# Mutating a nanobody against a SocA-like Panacea domain protein

The target is an antitoxin SocA-like Panacea domain-containing protein from Acidobacteriota, possibly just one domain of it.

Target sequence: MKDSQFFANPANLHFEFPLPDKEARFKELVLYISHQCTDDPTYSKIKLLKILFFADFESYGAHGVPITGLPYRKLPYGPCPVDFPRLQEEMLRNKQIQIFARRVYEHSSQRLFPLQEPTFDFVSARDISIVDGWVRFFWNKTAKEVSEYSHGKAWKVTKDAELIPYEAVFISDEPVTFEDLSRVKELASKYGWKL

Starting nanobody, numbered sequentially along the chain: DVQLQASGGGSVQAGGSLRLSCVASQNILDFLYMGWYRQVPGSQRERVALIVDGGTIYAGSVEGRFTISRDNAKNSIYLQMNNLKPEDSAVYYCRALNDGVYWGQGTQVTVSS

Predicted structure:
Amino acid sequence: MKDSQFFANPANLHFEFPLPDKEARFKELVLYISHQCTDDPTYSKIKLLKILFFADFESYGAHGVPITGLPYRKLPYGPCPVDFPRLQEEMLRNKQIQIFARRVYEHSSQRLFPLQEPTFDFVSARDISIVDGWVRFFWNKTAKEVSEYSHGKAWKVTKDAELIPYEAVFISDEPVTFEDLSRVKELASKYGWKL
Amino acid sequence: DVQLQASGGGSVQAGGSLRLSCVASQNILDFLYMGWYRQVPGSQRERVALIVDGGTIYAGSVEGRFTISRDNAKNSIYLQMNNLKPEDSAVYYCRALNDGVYWGQGTQVTVSS
Repeated sequence: MKDSQFFANPANLHFEFPLPDKEARFKELVLYISHQCTDDPTYSKIKLLKILFFADFESYGAHGVPITGLPYRKLPYGPCPVDFPRLQEEMLRNKQIQIFARRVYEHSSQRLFPLQEPTFDFVSARDISIVDGWVRFFWNKTAKEVSEYSHGKAWKVTKDAELIPYEAVFISDEPVTFEDLSRVKELASKYGWKL
Repeated sequence: DVQLQASGGGSVQAGGSLRLSCVASQNILDFLYMGWYRQVPGSQRERVALIVDGGTIYAGSVEGRFTISRDNAKNSIYLQMNNLKPEDSAVYYCRALNDGVYWGQGTQVTVSS
């Protein structure tokens, strides 16, 4: 069964990758995405984080290696890089980005404005092609729509506030069933997932 | 339909000053942001300055020399350009964003050595 093969060896599950310059790759992508989304009136921090999540996981699924390799955690508004608060603060301090909030009904929507150009010293044309696809896919979608889209199978089968394995990209797009959830729990228990 | 009318360009010697104006056809408080972009022939437009609720953003090459401001009563934004350099020569465009992107007509700035 293909789902059992997906989790057959949990020692091979990857919650992060020790890529060289992974934080520099992340910062280059933040600058790039913020530039590319200049004309997207619904661009926000939530959308940025979801573009990053899907691009990283697609890169792993298609090519065996993510773009940044950062660890992602399940949060109520969707998957989020664990290190994002620290990295955002570094980028603010180094004048790489500026963030302004705008009130939208009962919520505050934060928008990142790039203050520097991406250098492309770290991310490749292939990486950019993947990111461009997700920028276009989420174009003009609200933060709510983007957050709801990120609540796919990988998010649903991960325990709240826990890390999402990169292998979750291989989980079927079919609706999650009790059998699917039970199998994931069995594999996690058998192989000692932190999830 | 949103219209933006930019004006105030011209020729000036290096070290001089110019003030650009952009008048919007609607209440400028309805935009997410407004700003100034510039373009030299053969290049893409580059962001010079933005004004949003809560602050302003400047390109590094103009910070300290240019000041963006707005006058809500006149539905206008301005770009005060001081200590102009030949590399500031470009066509300057006013831009606004809300549920769409709006550009004004360009206004030429030429700075002589």

Every structure and every effect on binding described here is a computer prediction, not a measurement.

## 1. G55→K and T56→E

In the nanobody's CDR2, G55 and T56 only graze the target's F100. Mutating them to lysine and glutamate gives a far poorer predicted binder, so the starting design remains the current lead.

The variant has no reliable docked position. Two long, charged side chains may be awkward neighbors for an aromatic ring, though neither can be blamed individually.

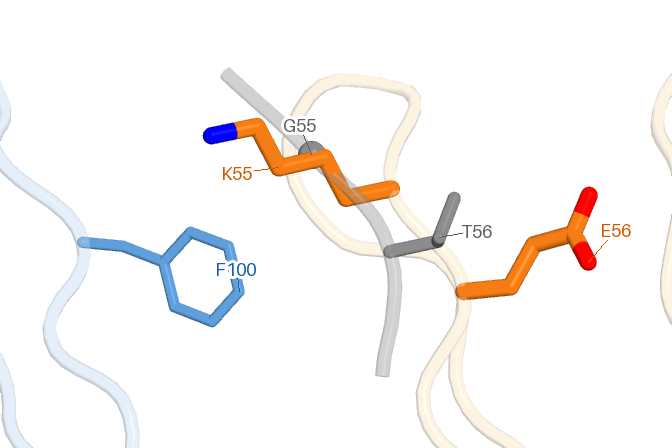
G55→K and T56→E beside the target's F100, with old side chains in gray, new ones in orange and target residues in blue. Each close-up shows one of several predicted models, with close polar atoms joined by dashes; some don't hold up in repeat predictions, and the text doesn't count them.

## 2. L32→I and Y33→S

In CDR1, L32 rests against the target's P41 and R102, while Y33 hydrogen-bonds to the backbone of target T38 and leans on F113. With isoleucine and serine in their places, the modelled interface improves greatly. This variant becomes the current lead.

I32 keeps the leucine's partners, and S33 makes no lasting contact. The gains come nearby: the binder's D30 and F31 form backbone hydrogen bonds to target R102, and its V52 reaches target F113. Removing the bulky tyrosine may let the loops settle closer, but the two mutations cannot be separated.

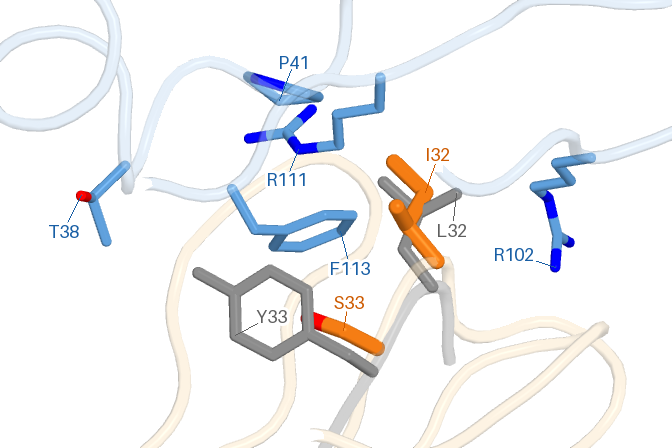
L32→I and Y33→S, with target residues T38, P41, R102, R111 and F113.

## 3. G54→Y, R95→N and V101→K

The binder's G54 skims target F100. In CDR3, R95 hydrogen-bonds to the target's T38 backbone and forms a salt bridge with D39, which the binder's V101 also touches. The calculation strongly disfavors this triple mutation, and the lead stands.

No credible complex emerges. Asparagine lacks arginine's reach and charge, so losing the salt bridge is a plausible cause, as is crowding by the new tyrosine.

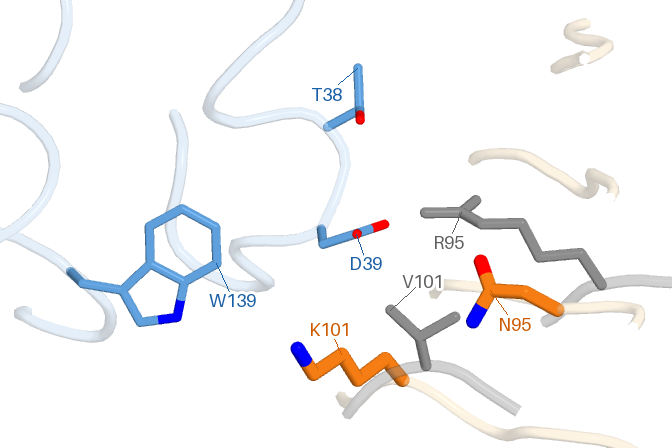
V101→K and R95→N near the target's T38, D39 and W139.

## 4. L29→R, I32→D and I57→L

The binder's L29 brushes target R102, I32 lies against P41 and R102, and I57 in CDR2 contacts Q98, F100 and F113. The variant is a poorer predicted binder and is dropped.

The nanobody shifts. D32 forms a salt bridge with target R102 and touches F100 but leaves P41; R29 finds no stable partner, and L57 keeps only F113. Framework residues Y37 and R47 gain hydrogen bonds to target D39 and the H35 backbone, while R47's bond to P114 and both CDR1 backbone bonds to R102 disappear. The new bonds apparently do not cover the losses.

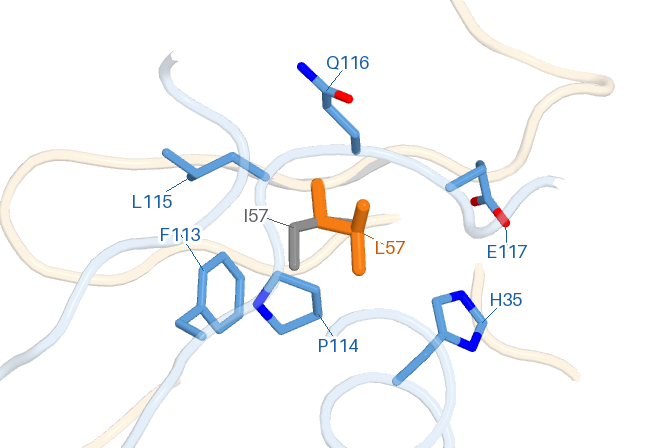
I57→L with the old binder laid onto the new pose, among target H35, F113, P114, L115, Q116 and E117.

## 5. V52→K and G100→A

The binder's V52 sits against the target's F100 and F113, and its CDR3 residue G100 lightly touches target P41. The modelled interface deteriorates sharply with these mutations, leaving the lead unchanged.

The variant cannot be placed with confidence. A long, charged lysine may not fit by the two rings with its present neighbors, but there are no contacts to confirm this.

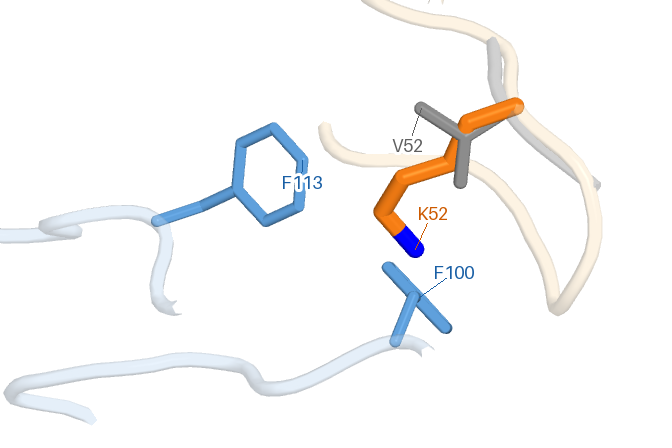
V52→K beside target F100 and F113, with the variant laid onto the earlier design's pose.

## 6. I57→L and N98→D

The binder's I57 contacts target Q98, F100 and F113, while its N98 in CDR3 just reaches P41. This pair is disfavored by the calculation and is not kept.

L57 holds all three partners and adds target L115, and D98 stays marginal. The binder's F31 loses its backbone bond to target R102, which may matter, but the contacts do not clearly explain the decline.

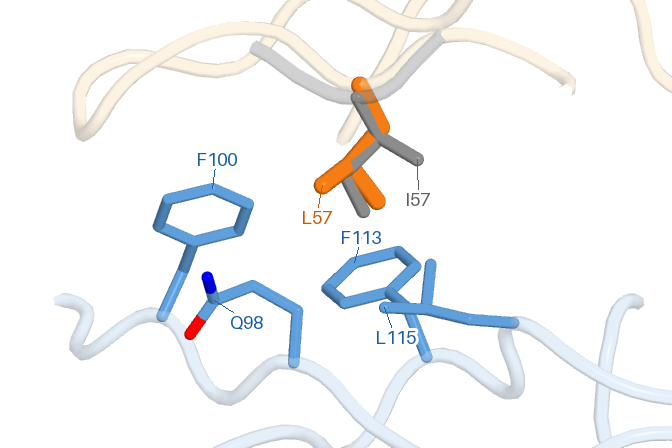
I57→L with the target's Q98, F100, F113 and L115.

## 7. V52→I and D53→G

In CDR2, V52 contacts the target's two phenylalanines, F100 and F113, and D53 forms a salt bridge with target R102. The result is a much poorer predicted binder, so the lead stays.

No dependable pose is found. Isoleucine adds only one carbon, whereas glycine removes a charge pair and loosens the loop, making D53→G the likelier culprit.

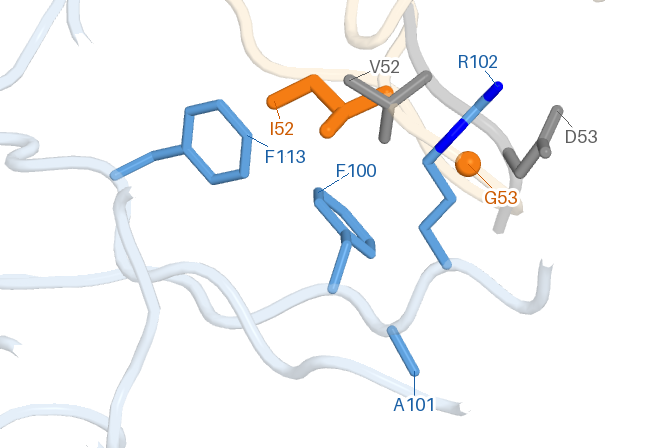
V52→I and D53→G near target F100, A101, R102 and F113, with the variant laid onto the earlier design's pose.

## 8. V52→W, G55→I and T56→A

All three binder positions border target F100: V52 presses on it and on F113, while G55 and T56 make glancing contact. The calculation weighs heavily against the variant, and it is discarded.

Its position on the target is uncertain. Hydrophobic groups often suit aromatic surfaces, but tryptophan and isoleucine together may be too bulky here.

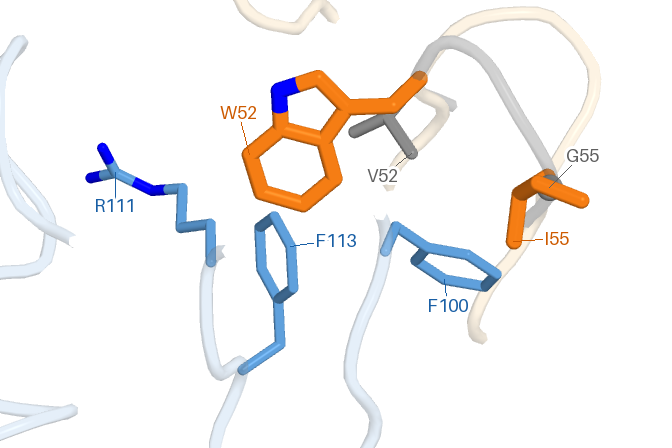
V52→W and G55→I near target F100, R111 and F113, with the variant laid onto the earlier design's pose.

## 9. G54→F and R95→Q

The binder's G54 hardly meets target F100, while R95 bonds to the T38 backbone and pairs with D39. Here the modelled interface deteriorates severely, and the lead holds.

There is no trustworthy pose. As in variant 3, an aromatic ring at position 54 comes with a neutral residue at 95, so crowding and the missing salt bridge remain equally possible explanations.

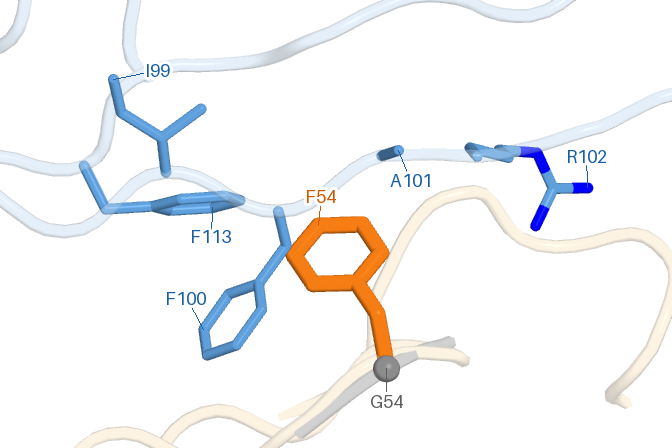
G54→F near target I99, F100, A101, R102 and F113, with the variant laid onto the earlier design's pose.

## 10. G54→D, G55→A and N98→L

The binder's G54 and G55 skim target F100, and its N98 skims P41. Changing all three yields a poorer predicted binder, which is set aside.

A55 nestles against target F100 and F113, while D54 has no persistent contact and L98 remains peripheral. The binder's I32 gains target R111, and R47 trades its bond to P114 for bonds to H35 and T38. Its I57, however, loses target F100. These mixed changes offer no clear cause.

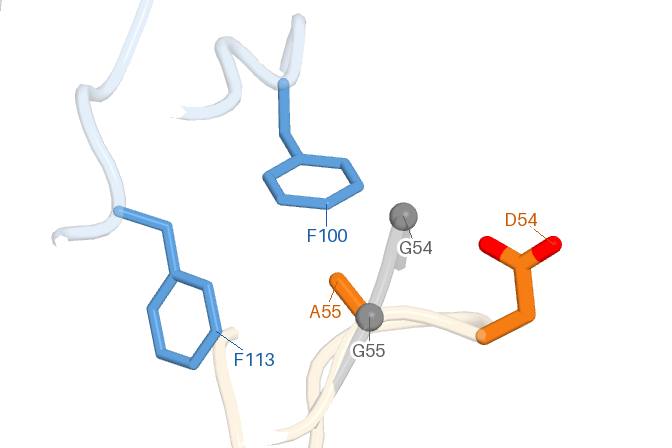
G55→A and G54→D by target F100 and F113, with the old binder laid onto the new pose.

## 11. D30→N, G55→P and L97→R

The binder's D30 makes a backbone hydrogen bond to target R102, G55 grazes F100, and L97 in CDR3 lies on D39 and P41. This combination is strongly disfavored by the calculation and goes no further.

The model finds no convincing way to dock it. Proline could distort the CDR2 turn, and arginine may fit poorly where leucine covered the target's nonpolar P41.

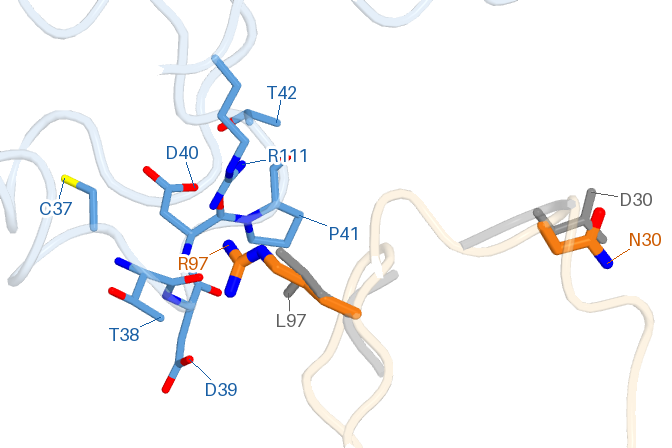
L97→R and D30→N near target C37, T38, D39, D40, P41, T42 and R111, with the variant laid onto the earlier design's pose.

## 12. D53→G and V101→F

The binder's D53 pairs with target R102, and its V101 rests on target D39. The variant is a far poorer predicted binder, and the lead is retained.

Its placement is unresolved. Both variants carrying D53→G have fared this way, suggesting that the aspartate matters, although phenylalanine could also crowd the target's D39 loop.

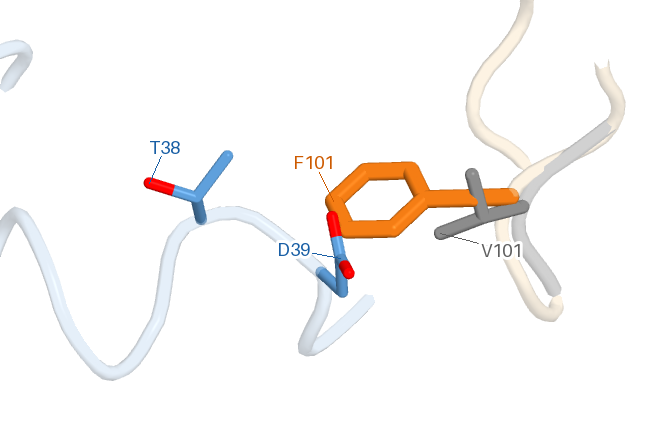
V101→F beside target T38 and D39, with the variant laid onto the earlier design's pose.

## 13. L29→F, F31→L and G54→D

In CDR1, L29 brushes target R102 and F31 makes a backbone hydrogen bond to it; in CDR2, G54 brushes F100. The modelled interface deteriorates greatly, so none of these mutations is adopted.

F29 now touches target R103, and D54 contacts F100 and hydrogen-bonds to the A101 backbone. L31, though, only grazes R102. The phenylalanine at 31 may help hold CDR1 in shape, a role the added contacts would not replace.

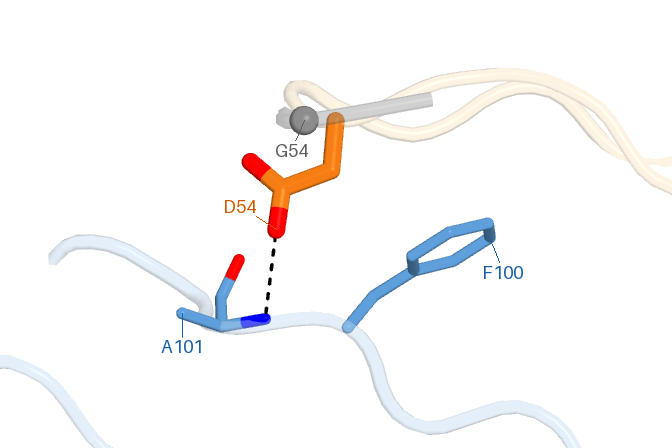
G54→D with the target's F100 and A101.

## 14. V52→K, G55→A and I57→L

Within CDR2, V52 contacts target F100 and F113, G55 skims F100, and I57 touches Q98 and both phenylalanines. This variant is favored by the calculation and becomes the current lead, carrying all three mutations forward.

The nanobody repositions. K52 and A55 both lie against the two target rings, the lysine presumably using its hydrocarbon stem. L57 now spans target H35, F113, P114, L115 and Q116. The binder's I32 gains R111, and Y37 and R47 hydrogen-bond to D39 and H35. Lost are R47's bond to P114 and both CDR1 backbone bonds to R102.

Each of these mutations appeared earlier in a disfavored variant. They may work together in the new orientation, or their earlier companions may have hidden a benefit.

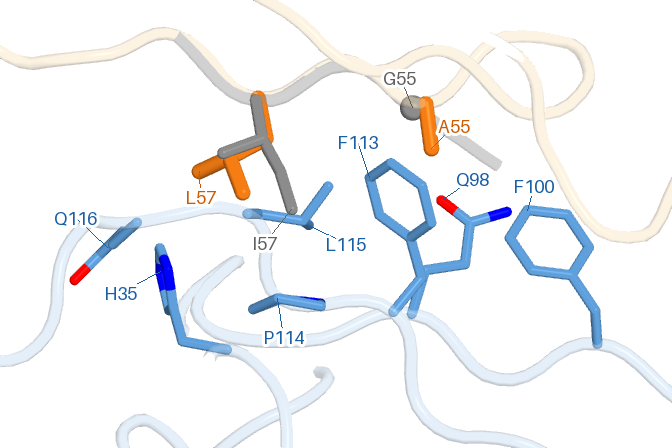
I57→L and G55→A among target H35, Q98, F100, F113, P114, L115 and Q116, with the old binder laid onto the new pose.

## 15. L29→S, G54→D and N98→D

In the current lead, L29 and G54 have no regular target partner, and N98 hydrogen-bonds to target R102. Predicted binding is about the same after these mutations, so the lead is kept.

S29 and D54 remain unengaged, while D98 makes a salt bridge and a backbone hydrogen bond with R102. The charge pair may offer little over the neutral bond it replaces.

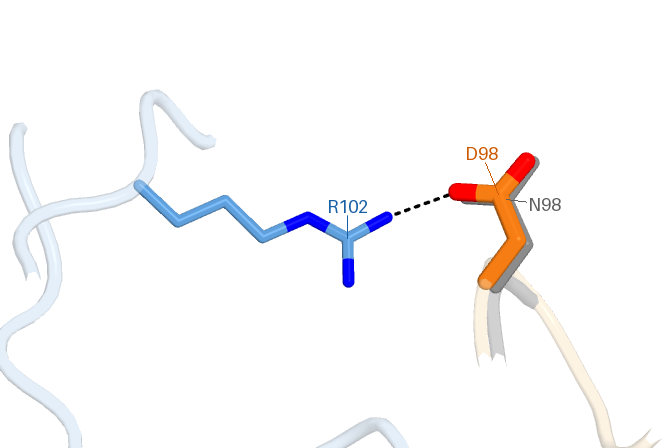
N98→D beside the target's R102.

## 16. N98→D and G100→A

The binder's N98 hydrogen-bonds to target R102, and its G100 lightly touches P41. The calculation is essentially indifferent to this pair, and the lead does not change.

This time D98 only grazes target P41 and R102, so its salt bridge seems unreliable. A100 stays at the fringe of P41, where an extra methyl group appears to be tolerated.

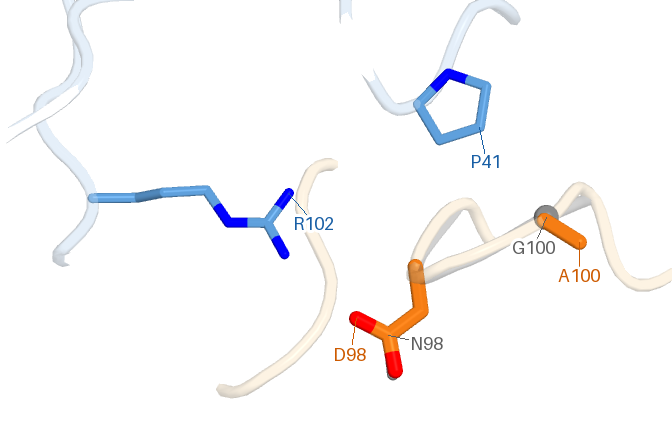
N98→D and G100→A with target P41 and R102.

## What this target wants from a binder

The best design is variant 14, which carries L32→I, Y33→S, V52→K, G55→A and I57→L. It is a far better predicted binder than the starting nanobody, with a confidently modelled interface.

Final sequence: DVQLQASGGGSVQAGGSLRLSCVASQNILDFISMGWYRQVPGSQRERVALIKDGATLYAGSVEGRFTISRDNAKNSIYLQMNNLKPEDSAVYYCRALNDGVYWGQGTQVTVSS

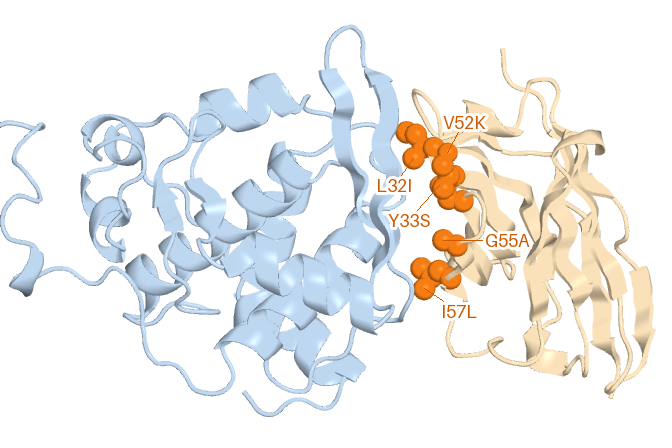
The whole final complex, with the target in pale blue, the binder in pale orange and side chains that differ from the start as orange spheres.

The predictions favor covering the target's F100 and F113 with nonpolar parts of CDR2 side chains. The binder's L50 reaches F113, K52 and a small A55 touch both rings, and L57 extends the contact to H35 and the P114–Q116 stretch. The choices at 52, 55 and 57 are supported only as a set. In CDR1, the favored pairing is a hydrophobic isoleucine at 32, against target P41, R102 and R111, with a small serine at 33.

Around the target's T38 and D39, the favored design keeps a positively charged R95 for the salt bridge, hydrogen bonds from framework Y37 and R47, and aliphatic L97 and V101 for packing. The binder's N98 hydrogen-bonds to target R102, and variants with aspartate there bring no predicted gain.

The calculations argue against removing the binder's D53 or R95, placing aromatic rings at 54, or putting large residues or proline at 55. Variants replacing F31, L97 or V101 also do badly. All of these changes came with other mutations, so each warning is an inference. Extra salt bridges or hydrogen bonds do not guarantee better predicted binding, and a mutation disfavored in one combination can belong to a favored one.